# Editing a nanobody against a Flavobacteriales N-acetyltransferase

The target, an N-acetyltransferase from a Flavobacteriales bacterium: MSDLSRIPMVNDTSSRQFEMEVDGRMAKVEYELNGTKMFLTHAKVPKSLAGKGVGAEIVERVFTFIEENNLKLVPMCSFVTAHLRKHPEWKRIVEKGVEV

The starting nanobody: QVQLQESGGGLVQAGGSLRLSCAASGSTSSIKGMGWYRQAPGKEREFVAGIYRVGITAYADSVKGRFTISRDNDTVYLQMNSLKPEDTAVYYCAASLGLDLGEAGDMDYWGQGTQVTVSS

The site combined the target's strand residues Glu32, Asn34, Lys37 and Phe39 with loop residues Met76 and Lys96 to Glu99. The nanobody's CDR3 lay against the strands. Its CDR2 covered Met76 and formed backbone hydrogen bonds with the target's Gly97 and Glu99, while framework residue Asp61 made a salt bridge with the target's Lys96.

All complexes here were modeled, so every structure and binding outcome is a prediction rather than a measurement. Each trial was compared with the parent sequence, meaning the best design up to that point. Edited residues always belong to the nanobody, and numbering runs sequentially along each chain instead of following an antibody scheme.

## The two binding loops

Trial 1 changed Ala58 to Trp in CDR2, and predicted binding stayed about the same. Alanine had rested against the target's Val98. The much larger indole also reached Lys37, Glu95 and Gly97, and the residue formed a hydrogen bond with the backbone of Lys96. These added contacts brought no clear benefit, and the parent sequence kept alanine.

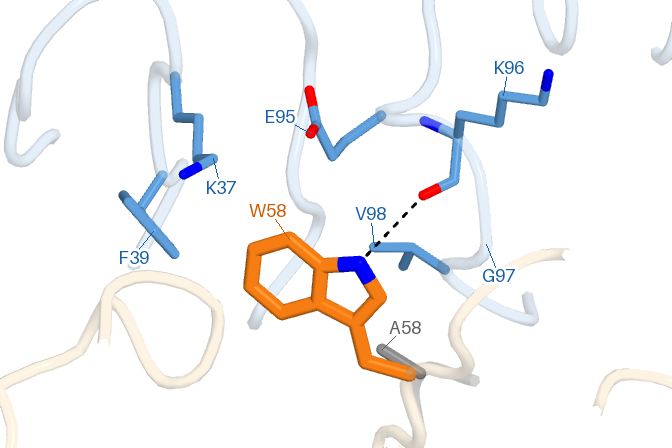
Ala58 to Trp beside the target's Lys37, Phe39 and Glu95 to Val98, with the old side chain gray, the new one orange and target residues blue. The close-ups each come from a single predicted structure, whose polar contacts are dashed; the text follows the consensus of the predictions, so the two can differ.

Trial 2 combined Thr57 to Lys in CDR2 with Leu99 to Phe in CDR3, and the pair was predicted to bind better. Lys57 preserved threonine's backbone hydrogen bond to the target's Glu99. Leu99 had touched the target's Glu32 and Phe39, and phenylalanine extended this to Thr41 and Met76. A broad ring plausibly covered this partly nonpolar surface more fully, although neither edit was tested alone. Both entered the parent sequence.

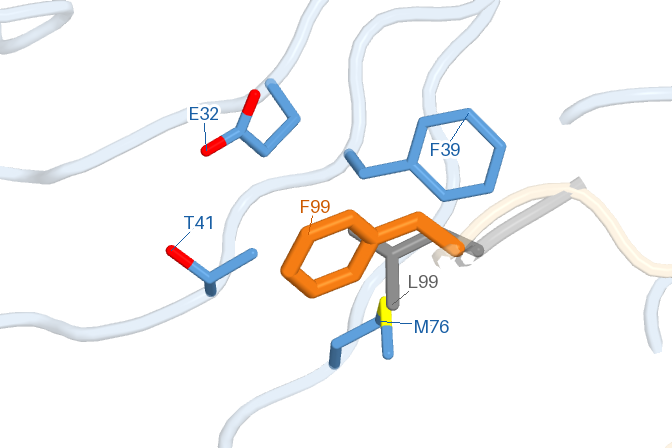
Leu99 to Phe, with the target's Glu32, Phe39, Thr41 and Met76.

## Polar contacts at Lys37 and Asn34

In trial 3, Glu103 to Gly in CDR3 gave a design predicted to bind worse. In the parent sequence, this glutamate formed a salt bridge with the target's Lys37, whereas glycine made no lasting contact. Losing the charge pair was the likely cost, perhaps along with a more flexible loop. Glu103 stayed.

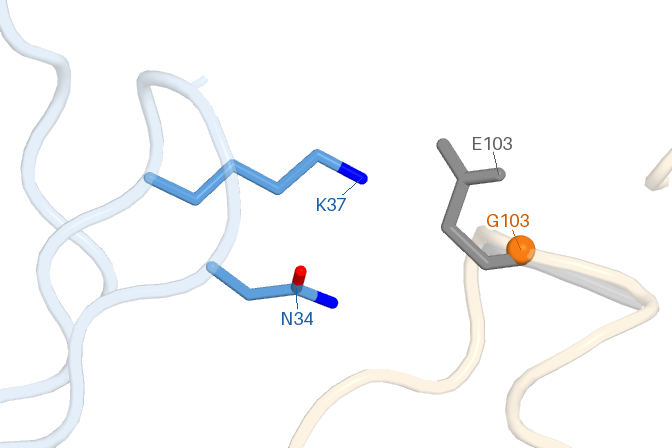
Glu103 to Gly, with the target's Asn34 and Lys37.

Trial 4, Asp106 to Gln in CDR3, left predicted binding essentially unchanged. Aspartate had been hydrogen-bonded to the target's Asn34, which glutamine only grazed. That bond apparently contributed little, as can happen when water is an equally good partner. The edit was not adopted.

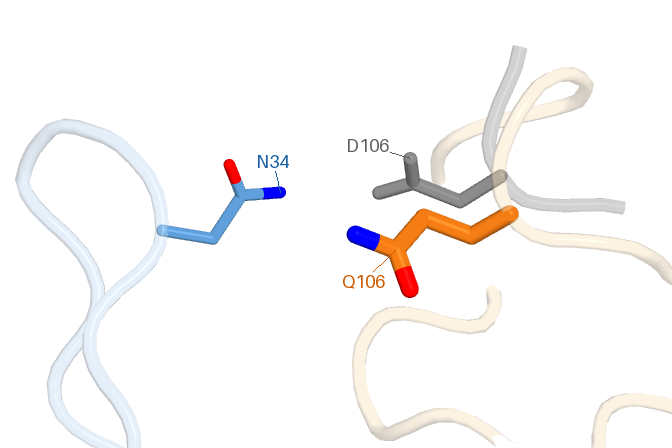
Asp106 to Gln, with the target's Asn34.

Trial 5 changed Ala58 to His, Tyr59 to Phe and Asp100 to Met, and the variant was predicted to bind far worse. In the parent sequence, Ala58 met the target's Val98, while Tyr59 bonded to Gly97 through its backbone and lay against Glu99. Asp100 touched Phe39, hydrogen-bonded to Asn34 and paired with Lys37. Methionine could not supply that polar chemistry, but the variant had no reliable modeled position, so the cause remained open. All three edits were dropped.

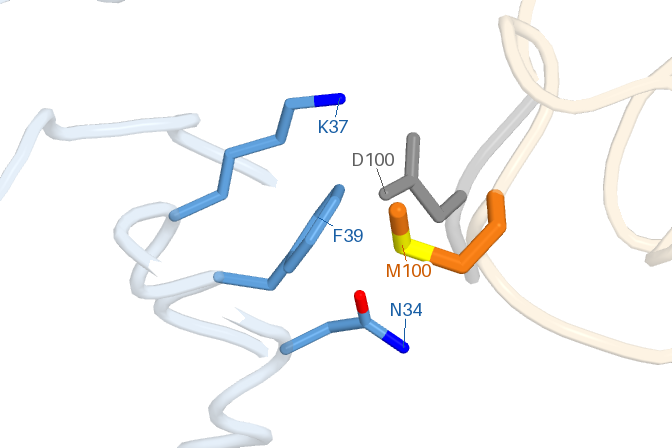
Asp100 to Met, with the target's Asn34, Lys37 and Phe39.

Trial 6 edited the same positions, Ala58 to Met, Tyr59 to Ser and Asp100 to Pro, and was predicted to bind worse. Met58 touched the target's Gly97 and Val98. Ser59 kept the backbone bond to Gly97 but no longer lay against Glu99. Pro100 merely rested on Asn34, giving up aspartate's hydrogen bond, salt bridge and Phe39 contact. The nanobody's Ile56 also left the target's Pro75, and its Asp106 lost the bond to Asn34. Proline's rigid backbone may have disturbed CDR3, but the losses spanned both loops. The parent sequence stood.

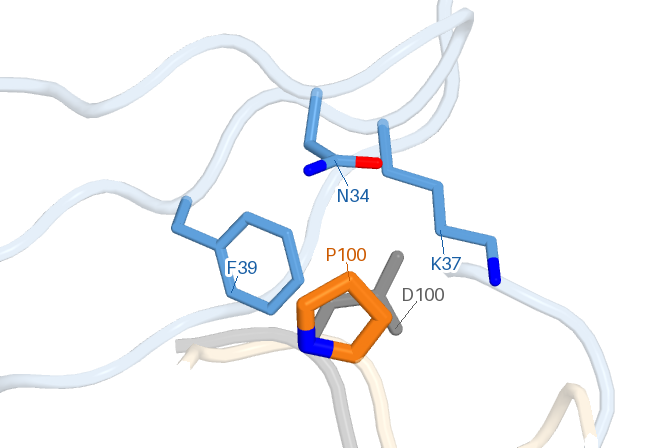
Asp100 to Pro, with the target's Asn34, Lys37 and Phe39.

## The surface around Pro75 and Met76

Predicted binding was far worse in trial 7, which changed Tyr52 to Arg, Ile56 to Ser and Tyr59 to Ala, all in CDR2. The original side chains had lain against the target's Met76, Pro75 and Glu99, respectively. The variant could not be placed with confidence. Exchanging so much nonpolar surface for charged or small groups probably weakened the loop's fit, and none of the edits was kept.

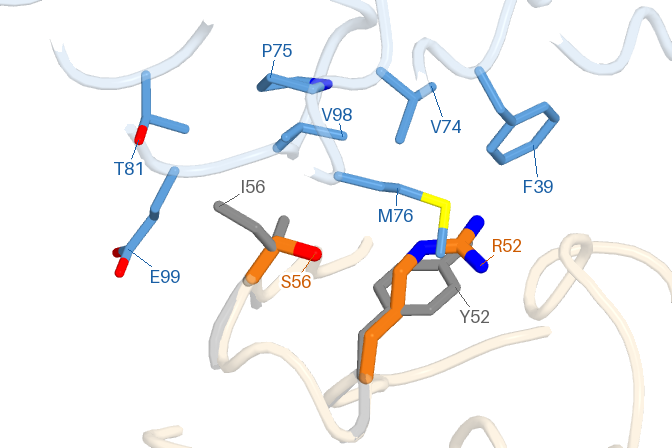
Tyr52 to Arg and Ile56 to Ser, overlaid on the parent sequence's pose, with the target's Phe39, Val74, Pro75, Met76, Thr81, Val98 and Glu99.

Trial 8 paired Ile56 to Gly with Asp106 to Leu and was also predicted to bind far worse. Ile56 had contacted the target's Pro75 and Asp106 had bonded to Asn34, but the variant yielded no dependable complex. Since the Asn34 bond had seemed dispensable in trial 4, losing isoleucine was a reasonable suspect, though leucine may have caused trouble of its own. Both edits were discarded.

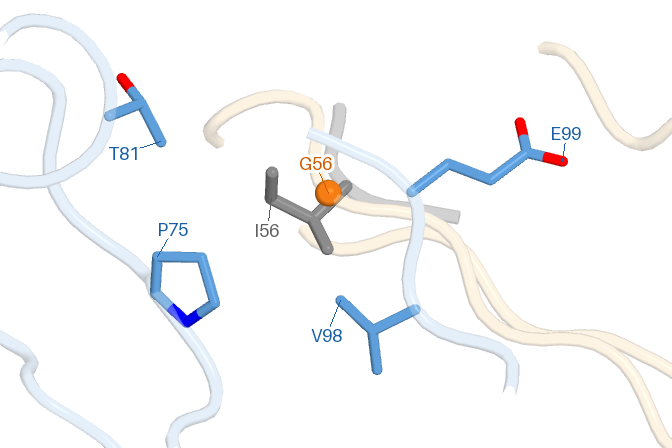
Ile56 to Gly, with the target's Pro75, Thr81, Val98 and Glu99.

Trial 9 changed Phe99 to Trp, with about the same predicted binding. Tryptophan met the same target residues as phenylalanine: Glu32, Phe39, Thr41 and Met76. The nanobody's Ile56 also picked up a contact with Met76. The patch seemed to have room for the larger ring without rewarding it, so Phe99 remained.

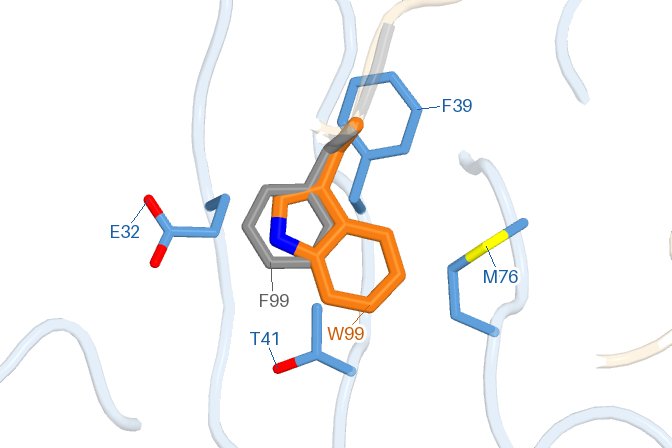
Phe99 to Trp, with the target's Glu32, Phe39, Thr41 and Met76.

With Tyr52 to Trp, trial 10 was predicted to bind better. Tyrosine had leaned on the target's Met76, and tryptophan kept that contact while reaching Val74. The nanobody's Ile56 again gained contact with Met76, but it had done so without benefit in trial 9. The likelier explanation was that the wider indole buried more of the hydrophobic surface formed by valine and methionine. Trp52 joined the parent sequence.

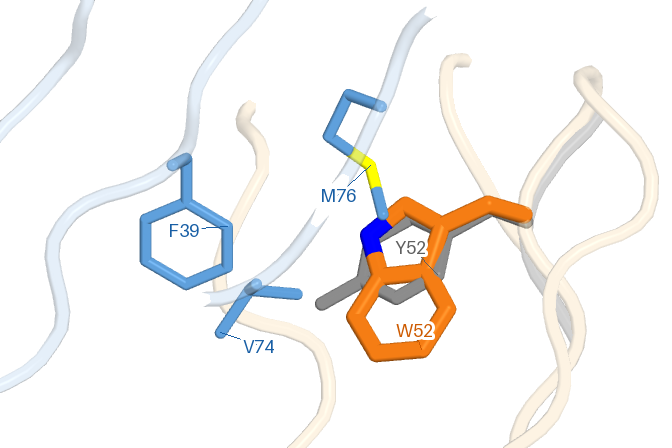
Tyr52 to Trp, with the target's Phe39, Val74 and Met76.

## Around Phe39 and the target's C-terminal loop

Trial 11 changed Tyr59 to His, Asp100 to Asn and Gly102 to Leu, which together were predicted to bind better. His59 retained the backbone bond to the target's Gly97 and hydrogen-bonded to Glu99, where tyrosine had simply rested. Asn100 stayed against Asn34 and Phe39 but gave up aspartate's hydrogen bond and Lys37 salt bridge. Gly102 had only brushed Lys37, whereas leucine settled against both Lys37 and Glu95.

Lysine and glutamate have hydrocarbon stems that can suit a leucine, and the nanobody's Glu103 was still there to pair with the lysine's charge. The gain could not be assigned to any one edit, and all three were carried forward.

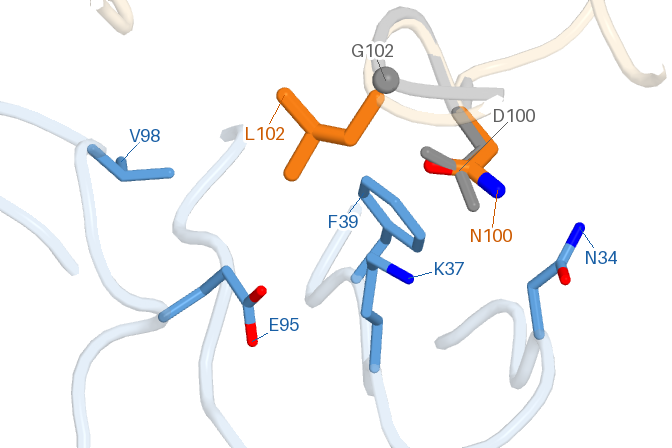
Asp100 to Asn and Gly102 to Leu, with the target's Asn34, Lys37, Phe39, Glu95 and Val98.

In trial 12, Trp52 to Arg and Leu102 to Glu produced a variant predicted to bind far worse. In the parent sequence, Trp52 now covered the target's Phe39 as well as Val74 and Met76, and Leu102 lay against Lys37 and Glu95. No trustworthy arrangement emerged for the variant. Arginine would have put a charge on a hydrophobic patch, and glutamate might have repelled Glu95, though neither effect was isolated. The parent sequence was retained.

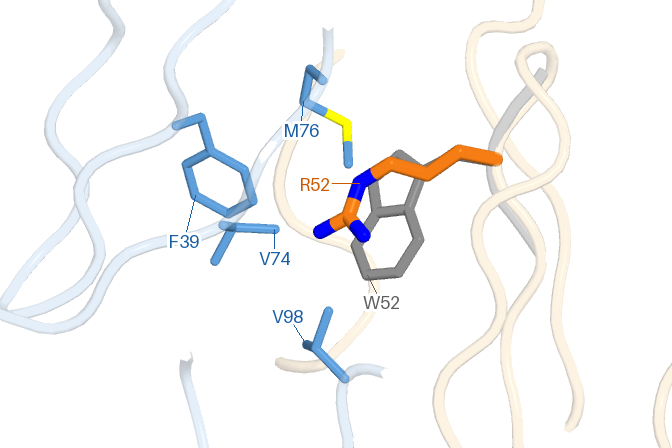
Trp52 to Arg, overlaid on the parent sequence's pose, with the target's Phe39, Val74, Met76 and Val98.

Trial 13, Phe99 to Ile with Asn100 to Ser, was predicted to bind worse. Isoleucine still met the target's Glu32, Phe39 and Met76 but fell short of Thr41. Serine kept asparagine's contacts with Asn34 and Phe39, while the nanobody's Leu102 slipped away from Glu95. The result fitted a preference for an aromatic ring at nanobody position 99, although serine may have contributed. Neither edit was kept.

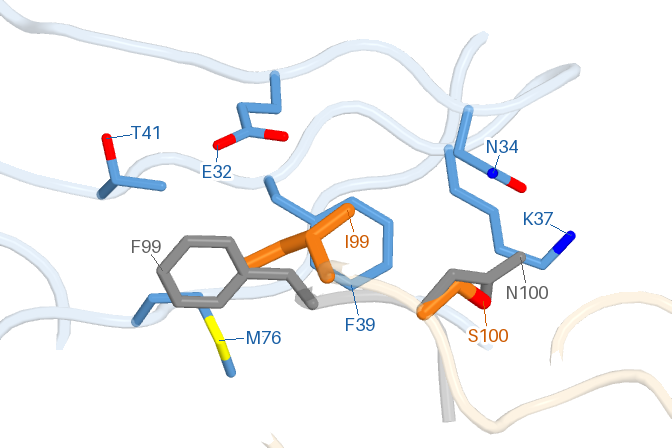
Phe99 to Ile and Asn100 to Ser, with the target's Glu32, Asn34, Lys37, Phe39, Thr41 and Met76.

## Along the edges of the site

Changing Asp106 to Ser in trial 14 made no appreciable difference to predicted binding. Serine scarcely reached the target's Asn34, and the nanobody's Asn100 hydrogen-bonded to it instead. As with glutamine earlier, aspartate's bond appeared expendable. With nothing gained, the parent sequence kept Asp106.

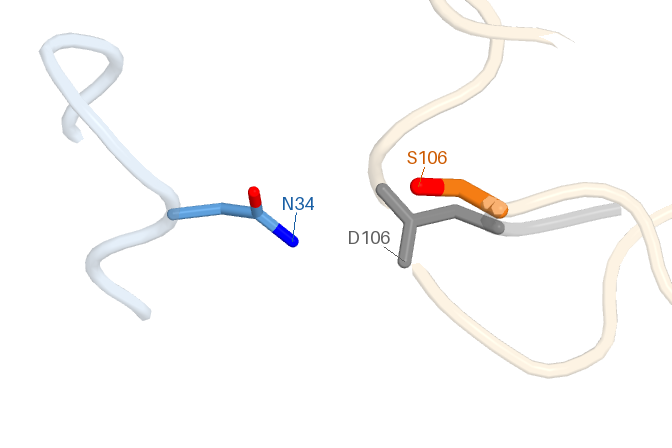
Asp106 to Ser, with the target's Asn34.

Trial 15 combined Ala58 to Gln with Glu103 to Asp and was predicted to bind far worse. Gln58 kept alanine's contact with the target's Val98, added Gly97 and bonded to the backbone of Lys96. Asp103, one carbon shorter than glutamate, lost the Lys37 salt bridge, and the nanobody's Asn100 came off Phe39. Together with trial 3, this suggested that the acid needed glutamate's reach, though Gln58 may have shared the blame. Both edits were dropped.

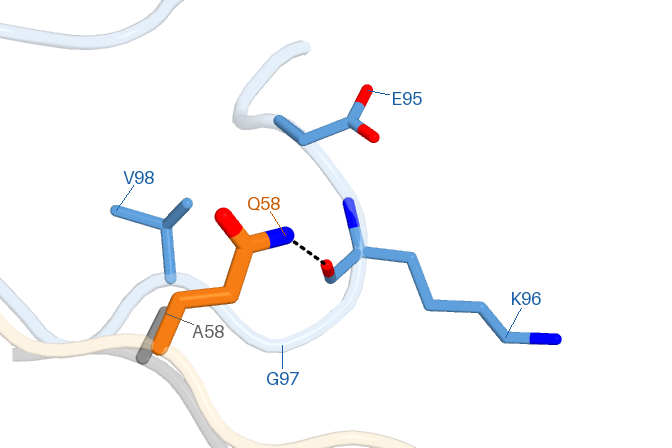
Ala58 to Gln, with the target's Glu95, Lys96, Gly97 and Val98.

Trial 16 changed Ile56 to Phe and Asp106 to Ser, and predicted binding became far worse. Isoleucine had touched the target's Met76, and phenylalanine added Cys77 and the helix residue Thr81. Ser106 again only skimmed Asn34. Because serine alone had been neutral in the same parent sequence, the loss pointed to Phe56. Its extra contacts did not explain the result, though the ring may have strained the fit of CDR2. The parent sequence was unchanged.

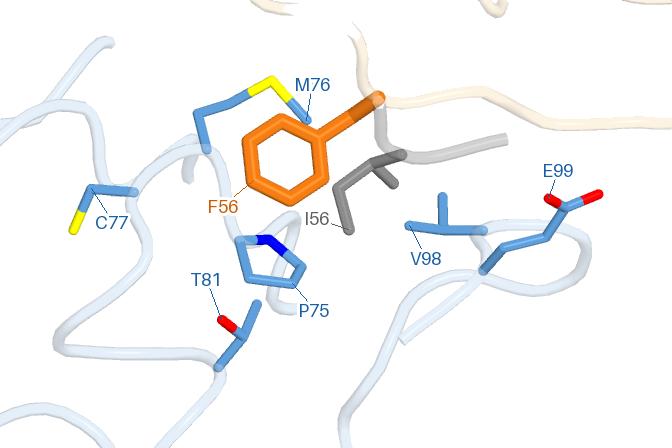
Ile56 to Phe, with the target's Pro75, Met76, Cys77, Thr81, Val98 and Glu99.

His59 to Asn, in trial 17, was predicted to bind worse. Both residues made the backbone bond to the target's Gly97 and a hydrogen bond to Glu99, so the contacts offered no explanation. Histidine's ring may have presented its donor at a better angle, and it was retained.

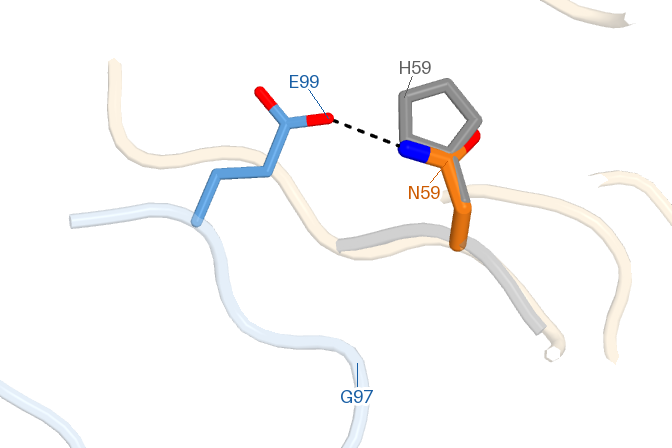
His59 to Asn, with the target's Gly97 and Glu99.

Trial 18 changed Trp52 to Thr, Ala58 to His and Asn100 to Ser, giving a design predicted to bind far worse. Trp52 had covered the target's Phe39, Val74 and Met76, Ala58 had met Val98, and Asn100 had touched Asn34 and Phe39. The variant's placement was too uncertain to show new contacts. Threonine was probably too small to replace the indole, but His58 and Ser100 had each appeared in an earlier unfavorable combination too. None was adopted.

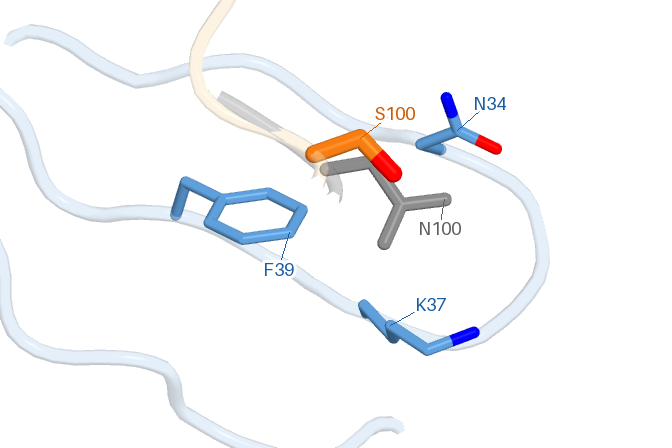
Asn100 to Ser, overlaid on the parent sequence's pose, with the target's Asn34, Lys37 and Phe39.

## What this target wants from a binder

The best design was the parent sequence established in trial 11: QVQLQESGGGLVQAGGSLRLSCAASGSTSSIKGMGWYRQAPGKEREFVAGIWRVGIKAHADSVKGRFTISRDNDTVYLQMNSLKPEDTAVYYCAASLGFNLLEAGDMDYWGQGTQVTVSS

It carried Tyr52 to Trp, Thr57 to Lys, Tyr59 to His, Leu99 to Phe, Asp100 to Asn and Gly102 to Leu. It was predicted to bind far better than the starting nanobody, with a confidently modeled interface.

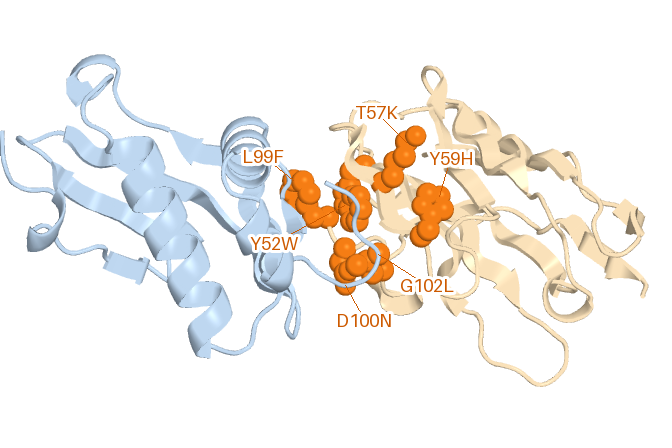
The whole final complex, with the target pale blue, the nanobody pale orange and side chains that differ from the start as orange spheres.

The predictions favored aromatic cover for the target's Phe39 and Met76, from tryptophan at nanobody position 52 and phenylalanine or tryptophan at 99, with Val54 and Ile56 alongside. They favored a long acidic side chain at 103 to reach the target's Lys37. Leu102 and Asn100 suited that region too, on the evidence of combined edits. Nanobody positions 57 and 59 held the target's C-terminal loop through backbone bonds, with histidine preferred over asparagine at 59. Alanine sufficed at 58, position 106 tolerated glutamine or serine, and the Asp61 salt bridge persisted but went untested.

The predictions argued against shortening Glu103 or placing phenylalanine at 56. Combinations that put charged or small residues at 52, or stripped back the side chain at 56, also fared poorly. Added bulk was favored where it covered the target's hydrophobic patch, but extra contacts alone did not ensure better predicted binding.